Engineer: What is the target, and what do we start from?

Analyst: The target is RidA, an enamine deaminase from Pseudomonadota; the sequence may be one domain of it. RidA proteins clear reactive enamine and imine intermediates of metabolism. The binder is a nanobody, numbered here straight along the chain rather than by an antibody scheme.

Target sequence: MVKRYDVSGVRSPGGRYSLVAEVEAASQLYFLAGQTGVDESGRTGDGITEQAEICYGRVKRILEECGLELDNLVRLTVYLTDPDDIEAWRDVEVKALGRMVPPAHTLLVVARLARPEFLIEVEAVAAG
Starting binder: QVQLQESGGGLVQPGGSLRLSCAASGDTSRIIAVGWYRQSPGKQRELVATIYSGGGTNHVYSVKGRFTISRENAKNAWYLQMNSLKPEDTGVYYCHAAVGYFDDSWGQGTQVTVSS

Backbone model:
Amino acid sequence: MVKRYDVSGVRSPGGRYSLVAEVEAASQLYFLAGQTGVDESGRTGDGITEQAEICYGRVKRILEECGLELDNLVRLTVYLTDPDDIEAWRDVEVKALGRMVPPAHTLLVVARLARPEFLIEVEAVAAG
Amino acid sequence: QVQLQESGGGLVQPGGSLRLSCAASGDTSRIIAVGWYRQSPGKQRELVATIYSGGGTNHVYSVKGRFTISRENAKNAWYLQMNSLKPEDTGVYYCHAAVGYFDDSWGQGTQVTVSS
């Protein structure tokens, strides 16, 4: 089980993410490769919303193949290339995470990802 | 912009119950989480409970089992049901909304006083 919560004495992120994700000692840890917005046919999604939807779909599929679900997420690290994409990306992530308490989280806006057409990459750690 | 208004505070005896309400207006489609915070006399404002846009909830240990945060179906309203109230629950209770990635909205607060 992954417990996700804020701590006393540290300013809360207001429910956007958790300050702590706590993993039980008996759990197995899963470190997922970063996922870009490229679908199974090799096509890069058109714009931030589609690329983000592809990223989270791929993360979800990888978790399922490991016998896990989104509630097993410990943390997400999200790399964007354009700060103007933050709100559109956030809308996709909120929908993708559904009912779970959000995991620990880092958002970065970087100069560039591995290919110029990549607008987003999502890196996940899970436990279960 | 999102505006929040709390109601439902008051004076109650130990062991009693209150239900706080938080009504939101404005650009409410961008709310991703709502939380209740309280500020006891002489202390800093502290988180009490959070409800996320997808429906998940989290409560701090000191209120778990006694307080329940919830959302009014089909409306922009949230509630904090407070049962088994204790004198240490006394304080001003604030509703907070996380609006998109950067914006926070706070209500004006509602006083809860638990005393005999």
């Amino acid at each position: 089980m992954v417990k996700r919560y804020d701590v006393s004495g540290v300013r809360s992120p207001g429910g956007r993410y958790s300050l702590v994700a706590e993993v039980e000692a008996a759990s197995q840890l899963y470190f997922l490769a970063g996922q870009t917005g490229v679908d199974e046919s090799g096509r890069t999604g058109d714009g931030i919303t589609e690329q983000a939807e592809i990223c989270y779909g791929r993360v979800k599929r990888i978790l399922e193949e490991c016998g896990l679900e989104l509630d097993n997420l410990v943390r997400l690290t999200v790399y964007l290339t354009d700060p103007d994409d933050i709100e559109a990306w956030r809308d996709v992530e909120v929908k993708a995470l559904g009912r779970m308490v959000p995991p620990a989280h880092t958002l970065l806006v970087v100069a560039r990802l591995a290919r110029p057409e990549f607008l987003i990459e999502v890196e996940a750690v899970a436990a279960g | 912009q999102v505006q929040l208004q709390e109601s439902g505070g008051g004076l109650v005896q130990p062991g009693g119950s209150l239900r706080l309400s938080c009504a939101a207006s404005g650009d409410t489609s961008r709310i991703i989480a709502v939380g209740w915070y309280r500020q006891s006399p002489g202390k800093q404002r502290e988180l009490v409970a959070t409800i996320y846009s997808g429906g998940g909830t989290n409560h701090v240990y000191s209120v778990k089992g006694r307080f329940t945060i919830s959302r009014e179906n089909a409306k922009n309203a949230w509630y904090l049901q407070m049962n088994s109230l204790k004198p240490e629950d006394t304080g001003v209770y604030y509703c907070h909304a996380a609006v998109g990635y950067f914006d926070d909205s706070w209500g004006q607060g509602t006083q809860v006083t638990v005393s005999s």

Engineer: Where does the binder sit?

Analyst: On a surface built from three parts of the target: the loop around Gly14, Gly15 and Arg16; the helix carrying Ile86, Glu87, Trp89, Arg90, Asp91 and Val94; and the loop from Arg99 to Pro102. In the starting model, CDR3 covers Arg16 and the helix, CDR1 reaches Arg16 and the helix, and CDR2 lies near the 99–102 loop. All of this, structures and binding calls alike, is predicted by computation; nothing has been measured.

Engineer: Take histidine 96 to glutamate with phenylalanine 102 to leucine, both in CDR3. Relative to the parent, would the pair be expected to raise or lower binding?

Analyst: Lower it, most likely, and by a lot. In the parent, His96 rests against the target's Gly14 and Phe102 against Ile86. The variant gets no placement the model trusts. Losing the aromatic ring at 102 may matter, but the new charge at 96 could too, and the pair can't be separated. The parent stays.

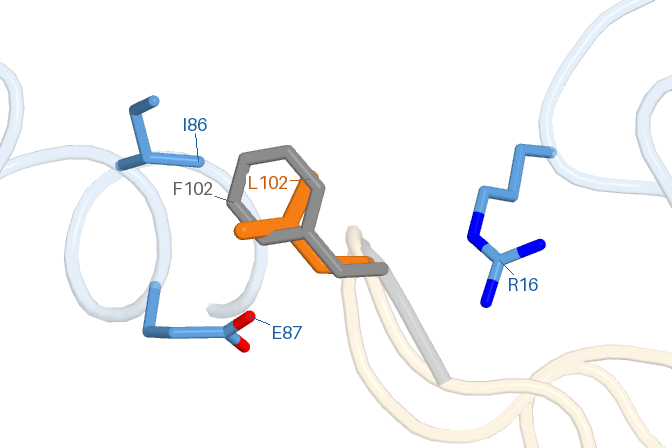
Close-up of phenylalanine 102 to leucine, with the old side chain gray, the new one orange and the target's Arg16, Ile86 and Glu87 blue. These views use one predicted model apiece and draw its polar contacts as dashes; the discussion ignores those that don't recur across predictions.

Engineer: Next, glycine 56 to leucine in CDR2 with aspartate 103 to asparagine in CDR3. Does this variant lose or gain affinity?

Analyst: It is predicted to gain affinity, so it becomes the parent. Gly56 had a backbone-to-backbone hydrogen bond with the target's Arg99; Leu56 instead lies against Met100 and Val101. Residue 103 keeps its backbone hydrogen bond to Arg16. Elsewhere, the binder's Arg30 adds a salt bridge to Asp91, and Phe102 a backbone hydrogen bond to Glu87. A greasy side chain plausibly suits Met100 and Val101, but the credit can't be divided between the two substitutions.

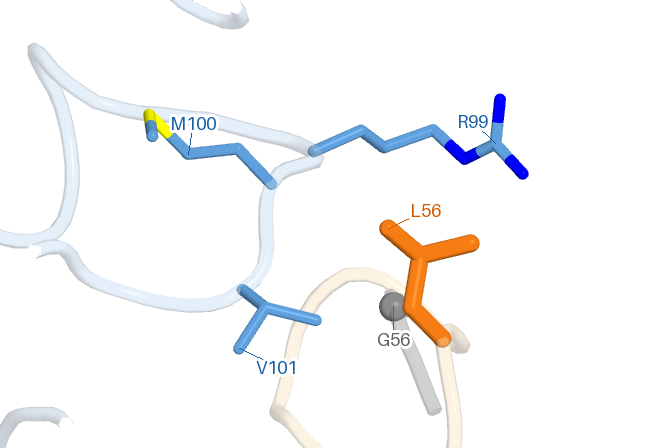
Close-up of glycine 56 to leucine beside the target's Arg99, Met100 and Val101.

Engineer: Valine 99 to tryptophan, in CDR3: does it hurt or help binding?

Analyst: It hurts, by prediction. Val99 has only slight contact with the target's Arg16, and so does Trp99. The binder's Arg30 also loses its packing against Glu87. The larger ring seems to buy nothing here, though the contacts don't fully explain the drop. The parent is unchanged.

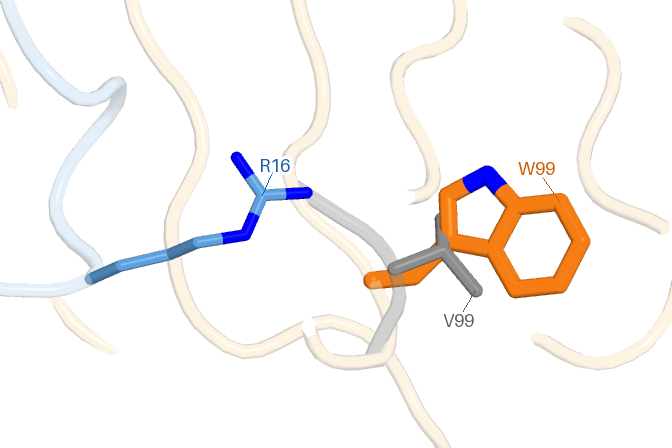
Close-up of valine 99 to tryptophan beside the target's Arg16.

Engineer: Phenylalanine 102 to leucine again, now with aspartate 104 to asparagine, also in CDR3. Does that improve affinity?

Analyst: No, predicted affinity drops sharply. Phe102 lay against the target's Ile86 and Glu87 and made a backbone hydrogen bond to Glu87; Leu102 keeps only marginal contact. Asp104 held Arg16 in a salt bridge, which Asn104 replaces with a hydrogen bond. Ile32 also loses its packing on Arg16, and Tyr37 its hydrogen bond to Ser12. Losing the ring and losing the negative charge are both plausible causes, not separable here. The parent holds.

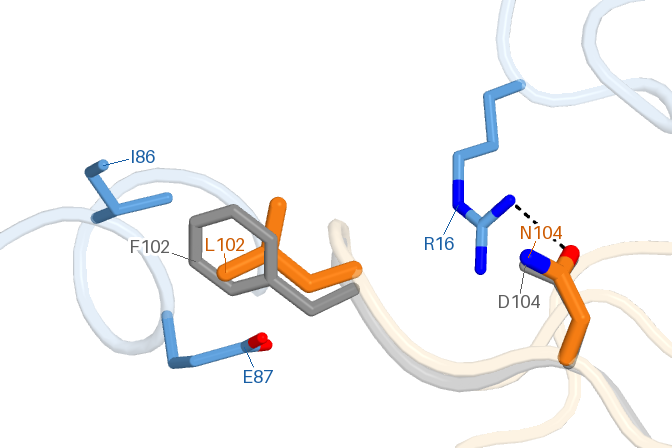
Close-up of phenylalanine 102 to leucine and aspartate 104 to asparagine, with the target's Arg16, Ile86 and Glu87.

Engineer: Is alanine 33 to phenylalanine in CDR1, together with tyrosine 101 to tryptophan in CDR3, something I'd regret ordering?

Analyst: Probably; binding is predicted to get much worse. Ala33 sits against the target's Gly15. Tyr101 lies along Ile86, Trp89, Arg90 and Leu107, with backbone hydrogen bonds to Arg16 and Glu87. The model finds no reliable placement for the variant. Both new side chains are bigger, so crowding is a reasonable guess, but either could be to blame. We keep the parent.

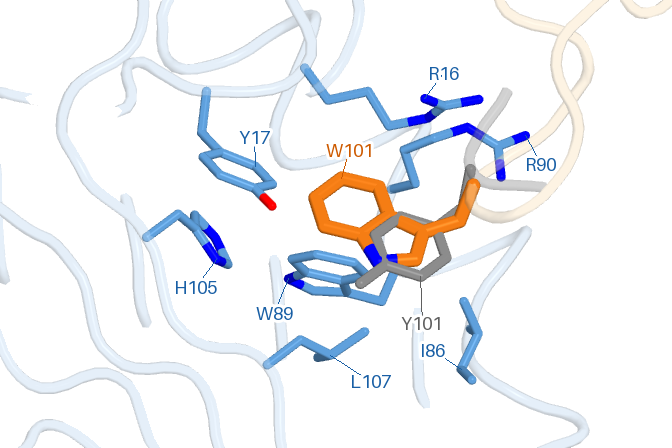
Close-up of tyrosine 101 to tryptophan among target residues including Arg16, Ile86, Trp89, Arg90 and Leu107.

Engineer: Tyrosine 52 to methionine, in CDR2. Would it raise or lower binding?

Analyst: Lower it, most likely, and strongly. Tyr52 rests against the target's Gly15, Val101 and Pro102, and with Met52 the model commits to no pose. Methionine is greasy but not aromatic, so the ring itself may be what counts. The parent remains.

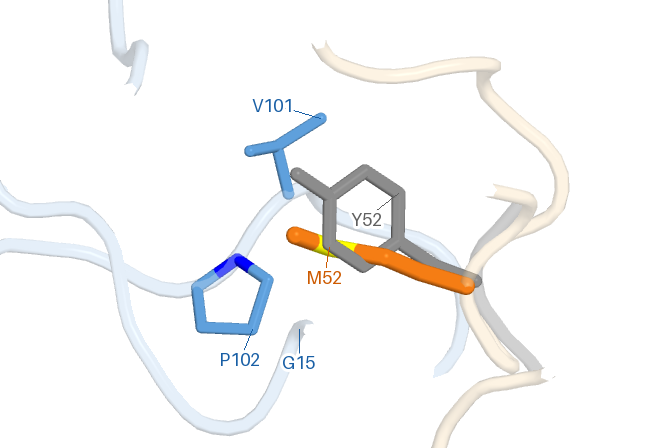
Close-up of tyrosine 52 to methionine beside the target's Gly15, Val101 and Pro102.

Engineer: Tyrosine 101 to histidine, on its own. Does it lose or gain affinity?

Analyst: It is predicted to gain affinity, and it becomes the new parent. His101 keeps the backbone hydrogen bonds to the target's Arg16 and Glu87 and the packing on Ile86 and Arg90. It gives up Trp89 and Leu107 but adds a hydrogen bond to Arg90. Arg30 loses its packing on Glu87. A smaller, polar ring may simply fit better beside Arg90.

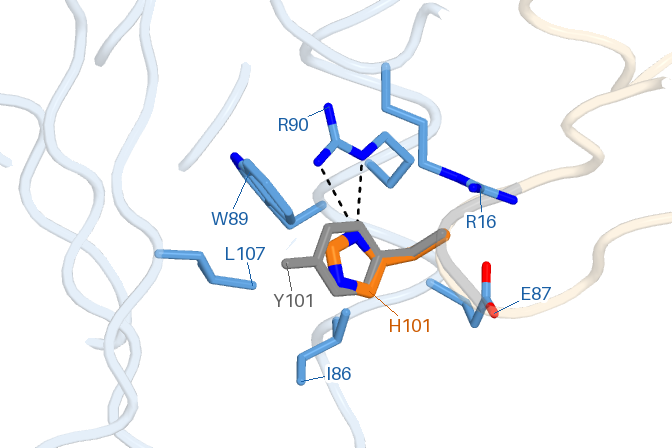
Close-up of tyrosine 101 to histidine, with target residues including Arg16, Glu87, Trp89 and Arg90.

Engineer: Valine 99 to tyrosine. Hurt or help?

Analyst: It hurts, by prediction. Tyr99 touches the target's Arg16 as lightly as valine did, and although neighbouring Ala98 gains packing on Gly14, the call is still worse. The contacts don't show why. The parent stands.

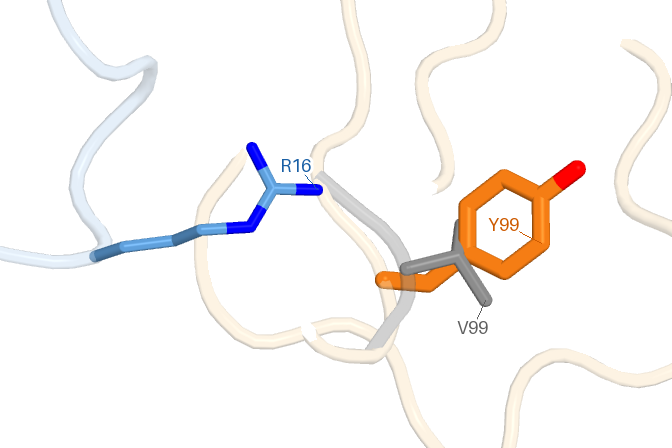
Close-up of valine 99 to tyrosine beside the target's Arg16.

Engineer: Leucine 56 to glutamine, in CDR2. Does it improve affinity?

Analyst: No, affinity is predicted to hold about steady, so the parent keeps its leucine. Leu56 lies against the target's Met100 and Val101; Gln56 keeps only Val101. This spot probably tolerates a polar side chain because glutamine is still long enough to reach the loop.

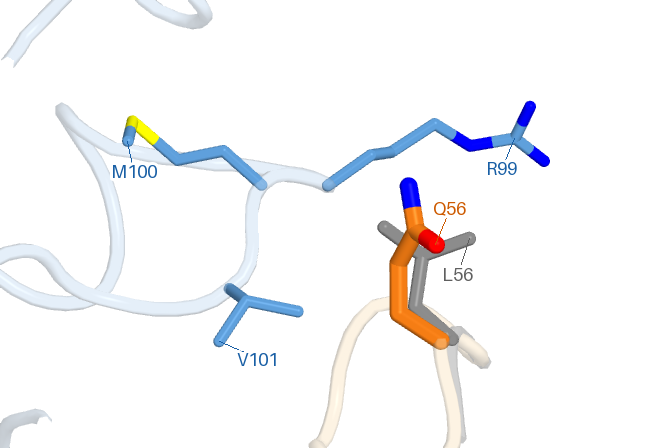
Close-up of leucine 56 to glutamine beside the target's Arg99, Met100 and Val101.

Engineer: Aspartate 104 to glycine, alone. Would I regret ordering it?

Analyst: Probably; binding is predicted to get much worse. Asp104 forms a salt bridge with the target's Arg16, and glycine has no side chain to replace it. The model settles on no dependable pose. The parent is kept.

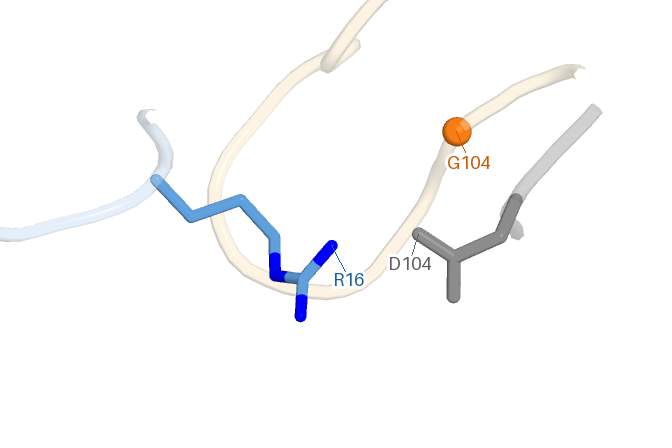
Close-up of aspartate 104 to glycine beside the target's Arg16.

Engineer: Isoleucine 32 to aspartate in CDR1, with valine 99 to tyrosine. Raise or lower?

Analyst: Lower it, most likely, and by a wide margin. Ile32 packs against the target's Arg16, Arg90 and Val94; the variant has no trustworthy placement. Tyrosine 99 alone gave a smaller predicted loss, so Asp32 probably adds harm, perhaps by putting a charge where a greasy side chain was. The parent is unchanged.

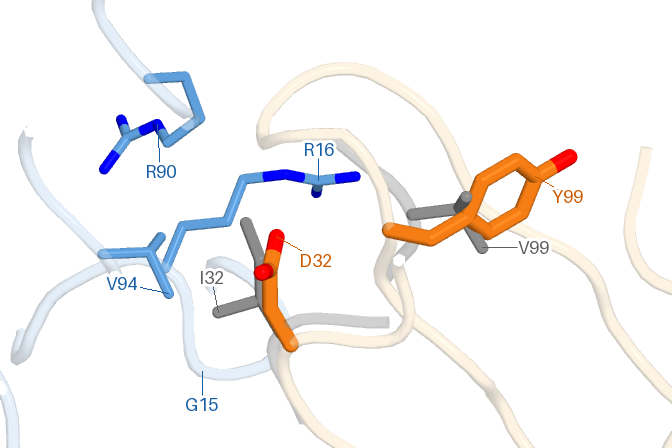
Close-up of isoleucine 32 to aspartate and valine 99 to tyrosine, laid onto the earlier design's pose, with the target's Gly15, Arg16, Arg90 and Val94.

Engineer: Arginine 30 to aspartate, in CDR1. Does it lose or gain affinity?

Analyst: It is predicted to lose affinity, heavily. Arg30 makes salt bridges with the target's Glu87 and Asp91. Aspartate would set negative against negative, and repulsion is the likely reason no credible pose emerges. The parent stays.

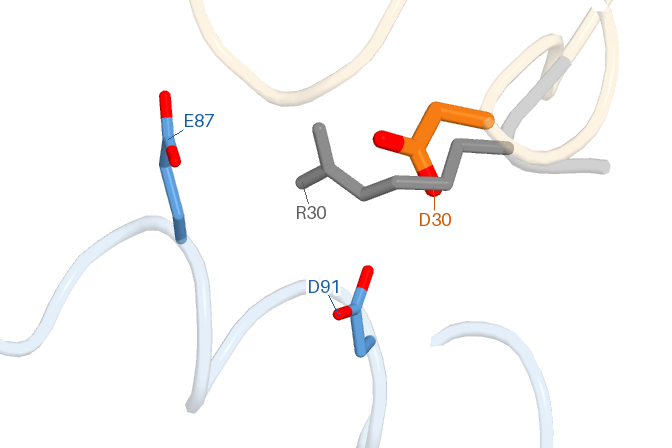
Close-up of arginine 30 to aspartate facing the target's Glu87 and Asp91.

Engineer: Alanine 98 to glutamine, in CDR3. Hurt or help?

Analyst: It hurts, with a large predicted loss. Ala98 sits against the target's Arg16, and the glutamine variant can't be placed with confidence. The longer side chain may be too big for the space. We hold on to the parent.

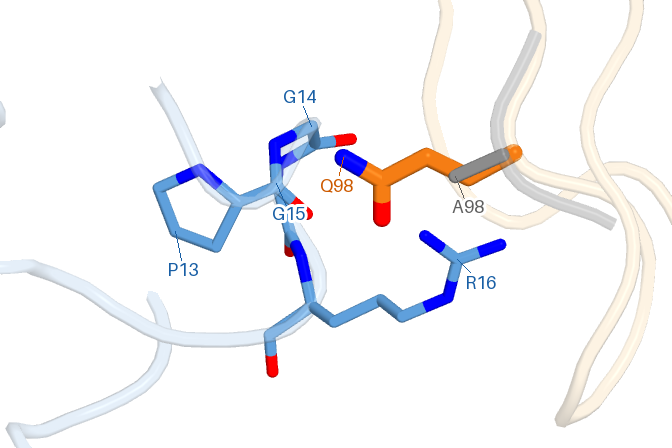
Close-up of alanine 98 to glutamine, laid onto the earlier design's pose, near the target's Pro13, Gly14, Gly15 and Arg16.

Engineer: Asparagine 58 to histidine in CDR2, with asparagine 103 back to aspartate in CDR3. Does affinity improve?

Analyst: No, predicted affinity drops a great deal. Asn58's side chain hydrogen-bonds to the backbone of the target's Arg4; His58 loses that and lies against Tyr5 instead. Residue 103 keeps its backbone hydrogen bond to Arg16 either way. The lost bond at 58 is the visible change, but the pair leaves the cause open. The parent remains.

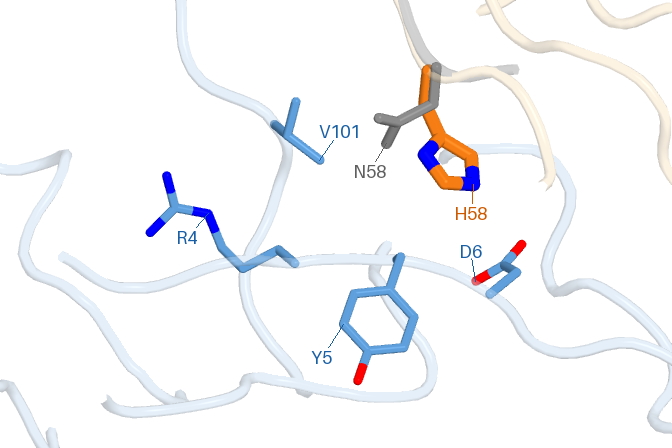
Close-up of asparagine 58 to histidine near the target's Arg4, Tyr5, Asp6 and Val101.

Engineer: Tyrosine 52 to valine. Any regret in ordering that?

Analyst: Probably; binding is predicted to get much worse. Val52 touches only the target's Pro102, giving up Gly15 and Val101, and Asn58 loses its hydrogen bond to Arg4's backbone. Valine is likely too small to fill tyrosine's place. The parent holds.

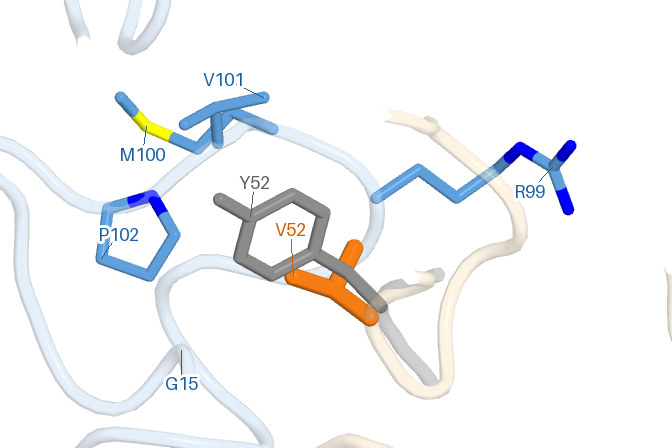
Close-up of tyrosine 52 to valine beside target residues including Gly15, Val101 and Pro102.

Engineer: Alanine 33 to asparagine in CDR1, with aspartate 104 to tryptophan in CDR3. Raise or lower?

Analyst: Lower it, most likely, and severely. Ala33 sits against the target's Gly15 and Asp104 pairs with Arg16; the variant has no pose worth trusting. Tryptophan carries no charge to pair with Arg16, which may be enough, though Asn33 could contribute. The parent is not replaced.

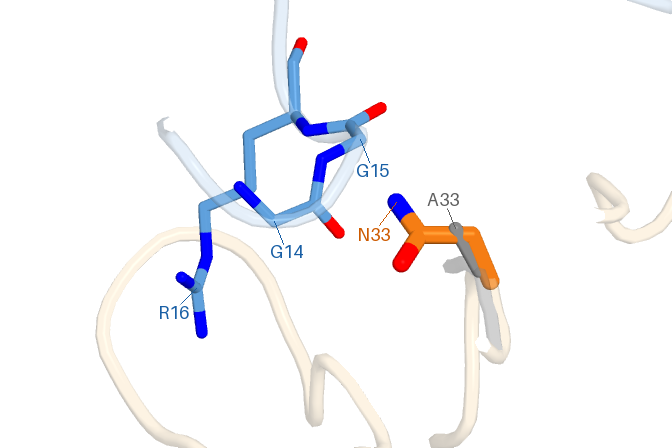
Close-up of alanine 33 to asparagine, laid onto the earlier design's pose, with the target's Gly14, Gly15 and Arg16.

Engineer: So which design finishes best?

Analyst: The parent carrying leucine 56, asparagine 103 and histidine 101. It is predicted to bind far better than the starting design, though its modelled interface earns only moderate confidence.

Final binder: QVQLQESGGGLVQPGGSLRLSCAASGDTSRIIAVGWYRQSPGKQRELVATIYSGGLTNHVYSVKGRFTISRENAKNAWYLQMNSLKPEDTGVYYCHAAVGHFNDSWGQGTQVTVSS

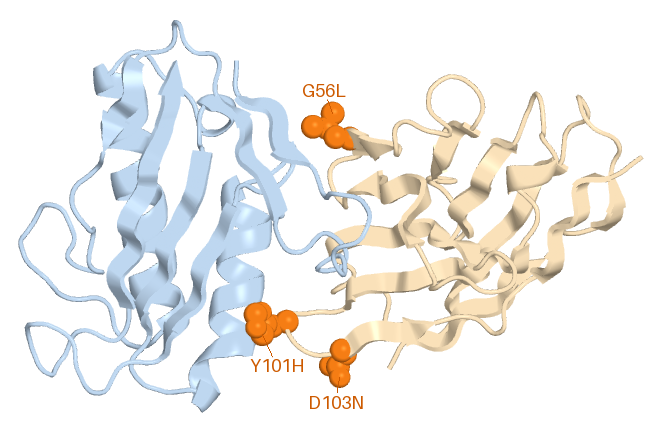
The whole final complex, target pale blue and binder pale orange, with the side chains that differ from the start as orange spheres.

Engineer: What does this target want from a binder?

Analyst: The predictions favor matching charge first. Keep aspartate at 104 for the target's Arg16: glycine alone fails badly, and asparagine and tryptophan fail in pairs. Keep arginine at 30 for Glu87 and Asp91, and avoid a negative charge there.

Next, shape. Position 52 wants tyrosine against Gly15, Val101 and Pro102; neither methionine nor valine substitutes. Phenylalanine at 102 looks important beside Ile86, though leucine was only tried alongside other changes. At 101, histidine is favored over tyrosine; tryptophan remains unresolved because it came with a change at 33.

Keep side chains small where CDR1 and CDR3 meet the Gly15–Arg16 loop: alanine at 98, and probably at 33, where both replacements came in pairs. Isoleucine at 32 and asparagine at 58 also look worth keeping, with the same caveat. Leave valine at 99, since both large aromatics lower predicted binding.

Position 56 is more forgiving: leucine and glutamine come out about equal. Leucine's advantage over glycine arrived together with asparagine 103, so neither can claim it alone.